# Mutating a nanobody against an AsnC/Lrp ligand-binding domain

The target is a bacterial AsnC/Lrp transcription regulator ligand-binding domain-containing protein.

Target sequence: MATKAYILIKVKAGRTKDVLQALKRLAGVEQAHSCFGRPDIIMFITVGDERALSDVVITKIHQVEGVEETDTHIVADT

Starting nanobody, numbered sequentially along the chain: QVQLVESGGGLVQPGGSLRLSCAASGIGIRNSVPGWYRQAPGKQRELVARSFTEDDLYYADSVKGRFTISRDNDKSTVYLQMNSLKPEDTAVYYCNILYALGNPHRLRTSWGQGTQVTVSS

The predicted pose of the binder on its target:
């Protein structure tokens, strides 16, 4: 079954716009928004399973220059 | 708190070899995900190699068969062995380590300062 997650993202100062645009281009991203305060970006994503989620976080999200931390919250009520 | 220090860069002729080292302090690297990126002038930073586990390795197509990522967990050190170097391998090479912050769903990335590799005749 598909895995849905909210991903809270901390970015390097001055990088939020560029990081947000890069994240919006990822497959499976349903929403991505910059925020006042914390987190810098909140993203909602749907992927095939938890392994695919881990791969996206590690290889796609953290590859974006300026991403410093992620905090992944897998949706439990699906 | 976590610090990464690269070494081993330099000037080398085409066909030559270099071994890059990345010493990590402030964390153990056994359960981390180390990687190497490079950035040539005027180009975007690109992933060269990543060690998801000691046995699950990724290499960019441009370096497969020539570069080898490895680690020494006891020394908290990540290596990149670069063989058969070409002029197009000229770049600043950056060590990167991705690690968990207490729980596996919360990840942080740390970067080294970079080490210059120049391949020129």

All structures and binding outcomes here come from prediction, not measurement.

## CDR3 along the target's strand and loop

The first design is His105Thr. In the nanobody's CDR3, His105 makes a backbone hydrogen bond with target Thr72 and packs against Thr72 and Ile74. Scoring the mutation suggests poorer binding than the starting sequence, which remains the baseline. Threonine keeps the backbone bond and adds a hydrogen bond to target Asp71, but this apparently cannot replace the lost packing.

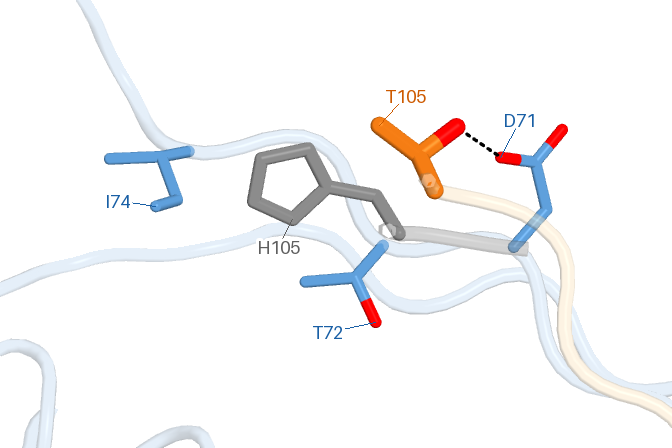
His105Thr beside Asp71, Thr72 and Ile74, with the old side chain gray, the new one orange and target residues blue. The close-ups each come from a single predicted structure, whose polar contacts are dashed; the discussion ignores those that don't recur across predictions.

Leu98Ile changes a CDR3 residue lying against target Ile58, in a helix, and His62, in a loop. One would expect this variant to bind more tightly, and it becomes the baseline. Isoleucine touches only His62, so the contacts do not explain the gain; its branching near the backbone may help set the shape of CDR3.

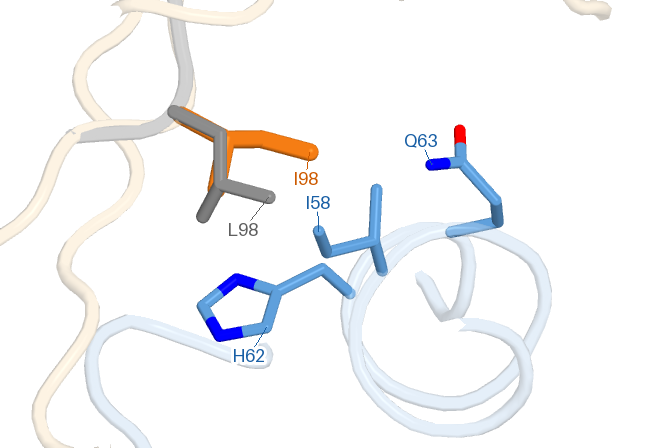
Leu98Ile with target Ile58, His62 and Gln63.

Arg106His replaces a CDR3 arginine that forms a salt bridge with target Glu69 and rests on Asp71. In silico, affinity should stay about the same, so arginine is kept. Histidine hydrogen-bonds to Glu69 and still packs on Asp71, which seems an adequate substitute.

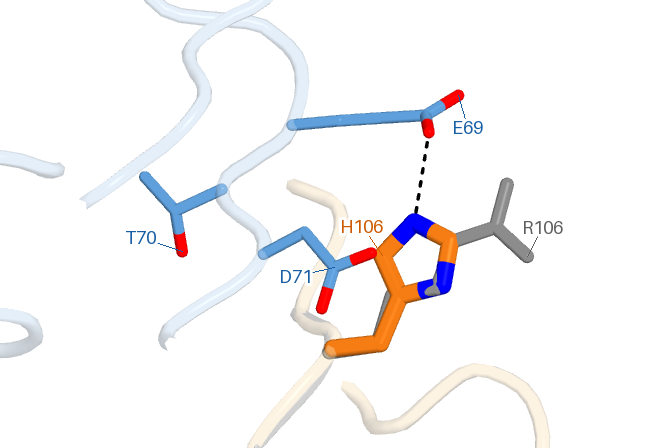
Arg106His with target Glu69, Thr70 and Asp71.

## CDR2 near the helix

Arg50Val alters a CDR2 residue that hydrogen-bonds to target Gln63. The predicted outcome, relative to the baseline, is a loss. Valine packs against target Ile58 and the pose shifts, bringing nanobody Tyr37 to Ile58 and His62. Meanwhile nanobody Phe52 leaves target Thr59, and His105 loses its backbone bond and packing with Thr72. The new contacts probably fail to repay this disruption.

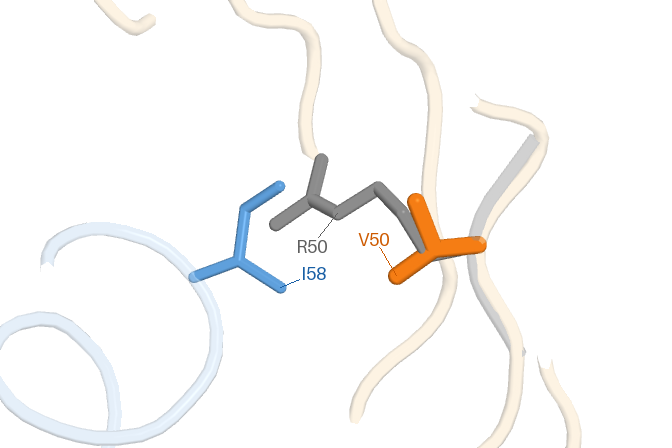
Arg50Val with target Ile58, the old binder laid onto the new pose.

## CDR3 around Glu69 and His62

His105Gln revisits the histidine that covers target Thr72 and Ile74. The calculation suggests poorer binding. Glutamine keeps only the backbone bond to Thr72, so lost packing is again the likely cost.

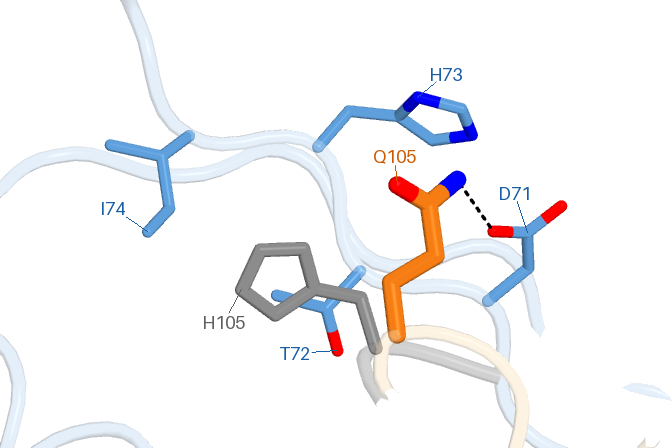
His105Gln with target Asp71, Thr72, His73 and Ile74.

Arg108His changes another CDR3 arginine, which both lies against target Glu69 and forms a salt bridge with it. One would expect this variant to bind far more weakly. Histidine keeps the packing but not the salt bridge. Being shorter and mostly neutral, it presumably cannot supply a charge that matters more here than at 106.

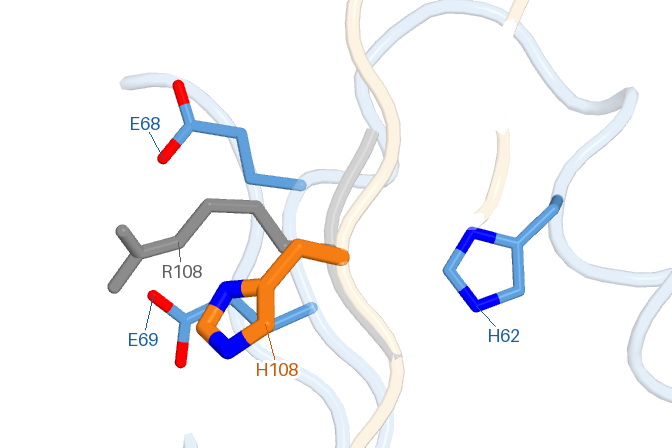
Arg108His with target His62, Glu68 and Glu69.

Ile98Asn puts a polar group where isoleucine meets target His62. In silico, this should lower affinity. Asparagine hydrogen-bonds to His62 and touches target Ile58, while nanobody Phe52 loses Thr59. The site may prefer a nonpolar partner, since burying an amide means stripping away its water.

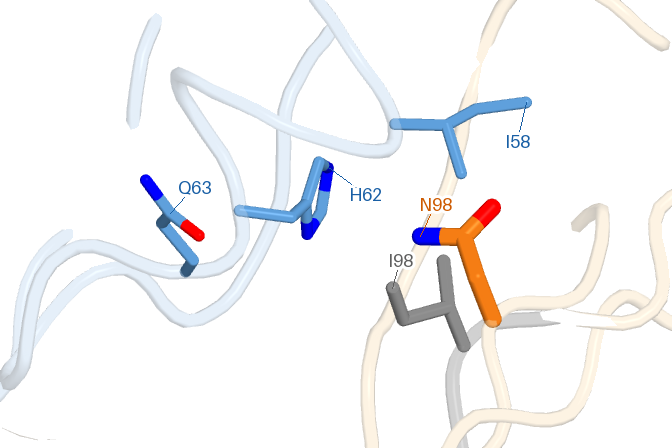
Ile98Asn with target Ile58, His62 and Gln63.

Arg108Gln swaps the arginine paired with target Glu69 for a neutral amide. The computed outcome is a large loss. The complex cannot be placed reliably, leaving no contacts to interpret, but the result fits a need for positive charge.

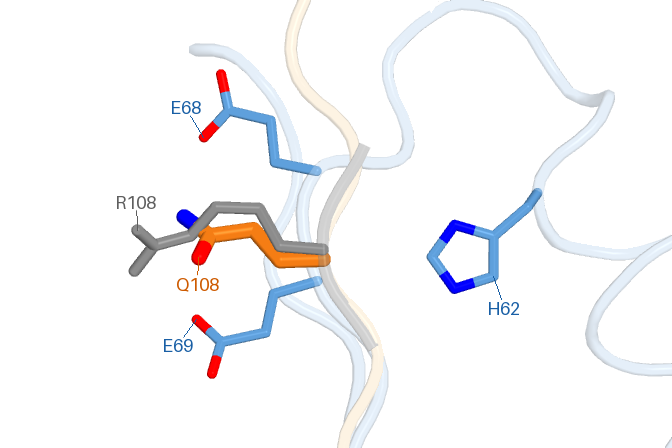
Arg108Gln with target His62, Glu68 and Glu69.

Thr109Val changes a CDR3 residue that hydrogen-bonds to target His62 and pairs through its backbone with Glu68. The prediction is much poorer binding. Valine keeps the backbone bond but merely packs on His62, and nanobody Phe52 loses target Thr59. Because the two side chains are nearly the same shape, the missing hydroxyl is the likely cause.

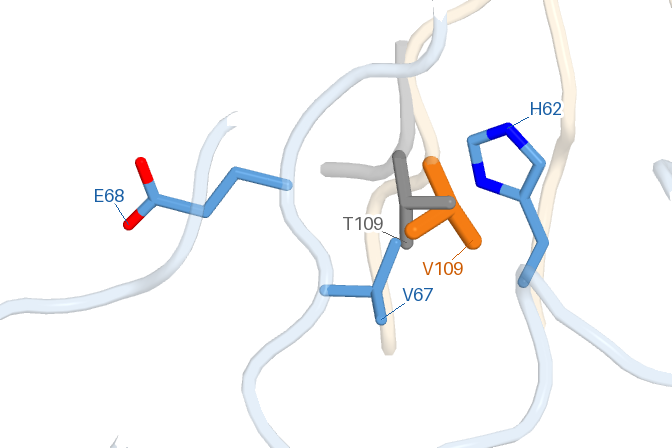
Thr109Val with target His62, Val67 and Glu68.

His105Leu replaces the ring over target Thr72 and Ile74 with an aliphatic group. One would expect about equally tight binding, and histidine stays. Leucine keeps the backbone bond and packs on Thr72, though not Ile74. Unlike threonine and glutamine, it seems to retain enough packing to break even.

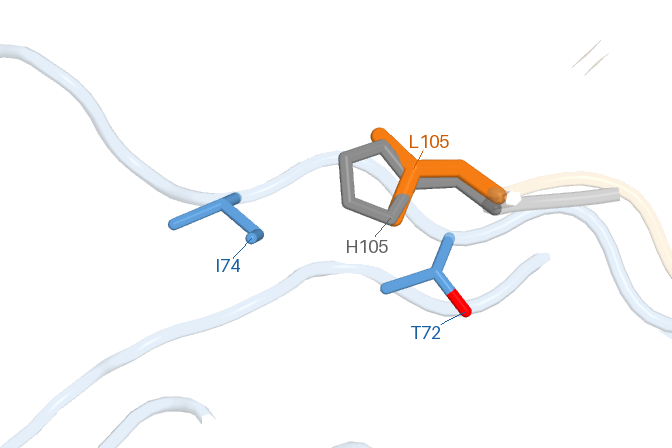
His105Leu with target Thr72 and Ile74.

Ile98Phe enlarges the side chain facing target His62. In silico, affinity should fall sharply. No trustworthy arrangement of the complex emerges, so it is only a guess that the ring is too bulky.

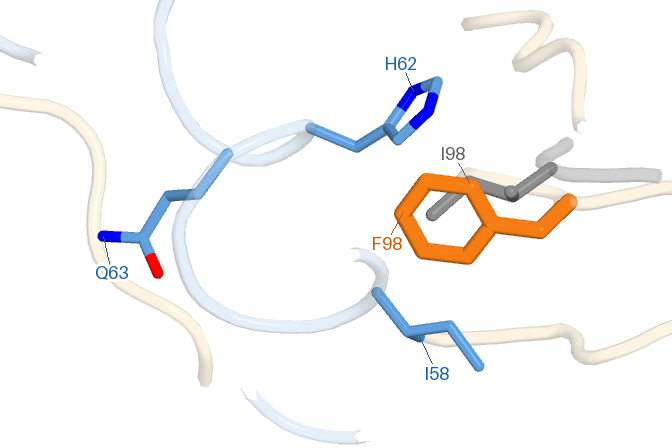
Ile98Phe with target Ile58, His62 and Gln63.

His105Tyr exchanges the imidazole on target Thr72 and Ile74 for a phenol. The predicted outcome is a gain, and tyrosine joins Ile98 in the baseline. It keeps the backbone bond and packs on both residues. The partners are unchanged, but a larger ring plausibly covers them better.

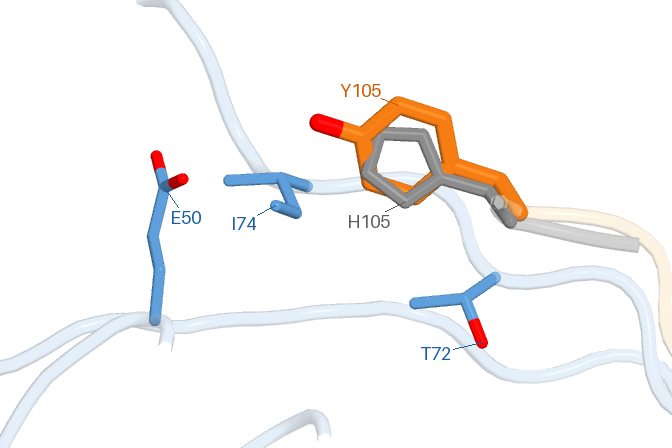
His105Tyr with target Glu50, Thr72 and Ile74.

Thr109Leu replaces the threonine bonded to target His62 and Glu68 with a larger, nonpolar residue. Modelling suggests poorer binding. Only the backbone bond to Glu68 survives. Losing the bond to His62 probably hurts, although the contacts do not show why leucine costs less than valine.

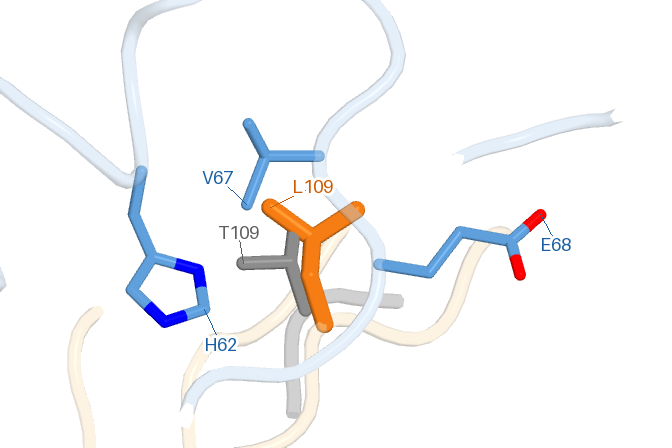
Thr109Leu with target His62, Val67 and Glu68.

Arg108Thr shortens the side chain that reaches target Glu69. One would expect far weaker binding. Threonine hydrogen-bonds to the backbone of target Glu68 but leaves Glu69 altogether. As with histidine and glutamine, a neutral polar group seems no substitute for arginine.

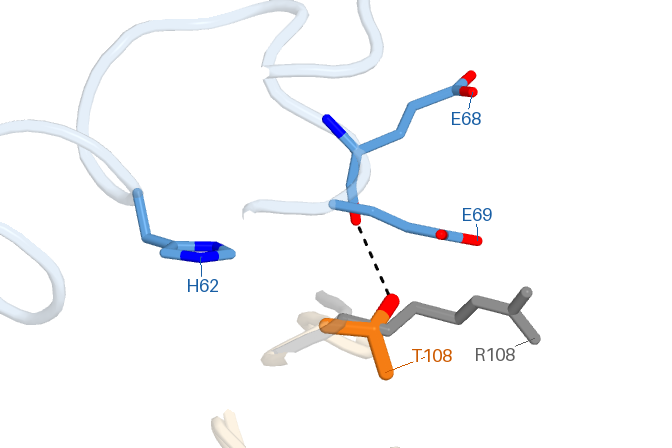
Arg108Thr with target His62, Glu68 and Glu69.

Ile98Ala trims the residue against target His62 to a methyl group. In silico, this should lower affinity greatly. Alanine only grazes target Ile58, and the surroundings adjust: nanobody Tyr37 meets Gln63, Leu107 meets Ile58, Phe52 leaves Thr59, and Arg108 comes close to the target's similarly charged Lys10. Position 98 appears to need a medium-sized hydrophobic group to seat the interface.

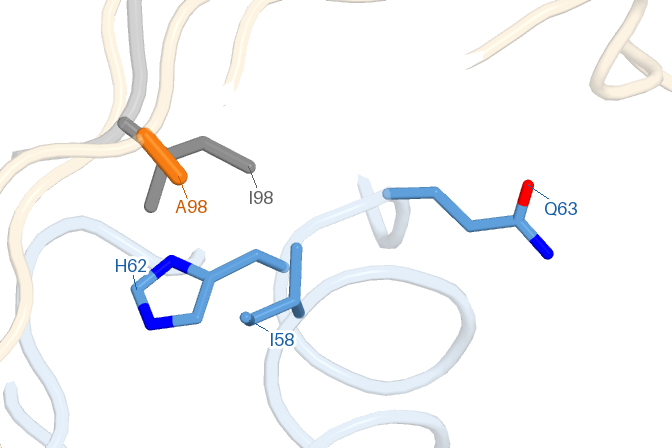
Ile98Ala with target Ile58, His62 and Gln63.

## Residues facing Ile58 and His62

Leu107Gln changes a CDR3 residue that packs on target His62 and makes a backbone hydrogen bond with Thr70. The computed outcome is a loss. Glutamine keeps both interactions and also reaches target Ile58, so the contacts offer no explanation. Its amide may be poorly suited to this partly nonpolar spot.

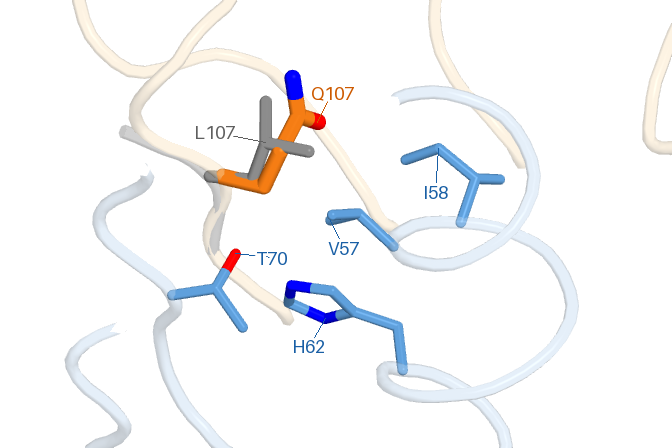
Leu107Gln with target Val57, Ile58, His62 and Thr70.

Phe52Ile replaces the CDR2 ring that lies on target Ile58 and Thr59. Scoring it suggests better binding, and it enters the baseline. Isoleucine just brushes Thr59, so added contact is not the reason. Perhaps a smaller side chain lets the rest of the nanobody settle against the helix.

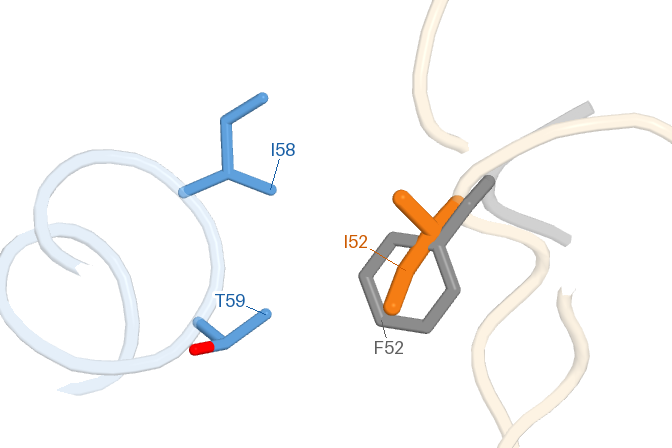
Phe52Ile with target Ile58 and Thr59.

Thr109Leu is now applied with Ile52 present, where threonine still bonds to target His62 and Glu68. One would expect about the same binding as the baseline, so threonine stays. Leucine again keeps only the Glu68 backbone bond. Nanobody Tyr37 now hydrogen-bonds to target Gln63 and Leu47 packs against it, while Leu101 leaves Glu69 and Leu107 leaves His62. The new Gln63 contacts may offset the losses, which would explain why the same mutation fares differently in this background.

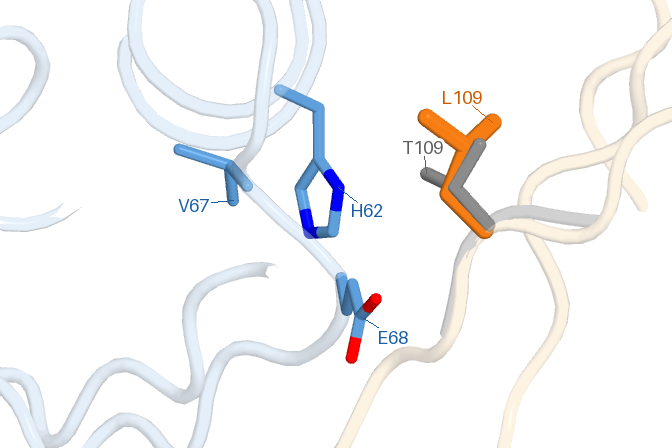
Thr109Leu with target His62, Val67 and Glu68.

Leu107Lys introduces a charge where leucine meets target His62 and pairs with Thr70. In silico, affinity should hardly change, and leucine is retained. Lysine makes the same contacts as glutamine did, including target Ile58. Its longer hydrocarbon stem may mimic leucine better, though the two were tried on different baselines.

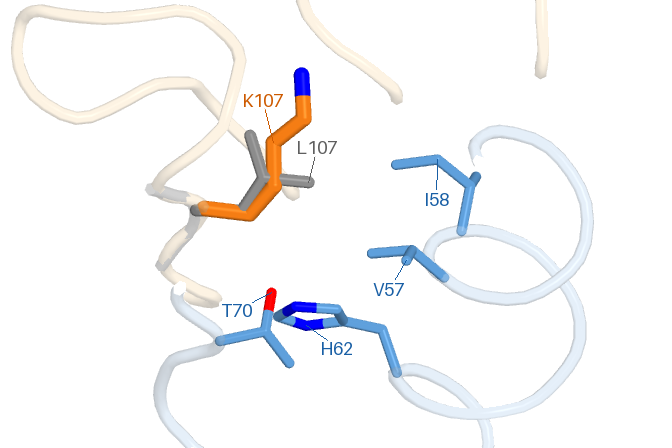
Leu107Lys with target Val57, Ile58, His62 and Thr70.

## The resulting complex

The best design is Phe52Ile/Leu98Ile/His105Tyr, predicted to bind far better than the starting nanobody and with a confidently modelled interface.

Its sequence is: QVQLVESGGGLVQPGGSLRLSCAASGIGIRNSVPGWYRQAPGKQRELVARSITEDDLYYADSVKGRFTISRDNDKSTVYLQMNSLKPEDTAVYYCNIIYALGNPYRLRTSWGQGTQVTVSS

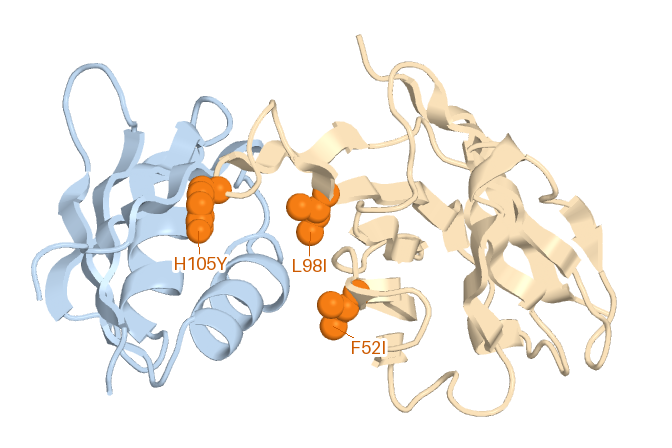
The whole final complex, with the target pale blue, the binder pale orange and the side chains that differ from the start as orange spheres.

## What this target wants from a binder

The predictions favor a CDR3 that runs along the target's strand, with backbone hydrogen bonds from nanobody residues 105, 107 and 109 to Thr72, Thr70 and Glu68. Target Glu69 is the focus of charge pairing, met by Arg106 and Arg108 and flanked by Leu101. Arginine at 108 is strongly preferred, whereas 106 tolerates histidine. At 105, tyrosine does best over target Thr72 and Ile74, leucine matches histidine, and threonine and glutamine are best avoided.

Around target His62, the models favor isoleucine at 98 over leucine, and disfavor small, aromatic or polar replacements. Position 107 takes leucine or lysine, while glutamine is unfavorable. Threonine is the dependable choice at 109, where it bonds to His62; valine is costly, and leucine breaks even only with Ile52 present.

Near the helix, nanobody Val33 in CDR1 packs on target Ile58 in the final model, isoleucine is preferred to phenylalanine at 52, and arginine to valine at 50. Extra contacts alone are a poor guide, since several mutations add them and still lower the predicted affinity.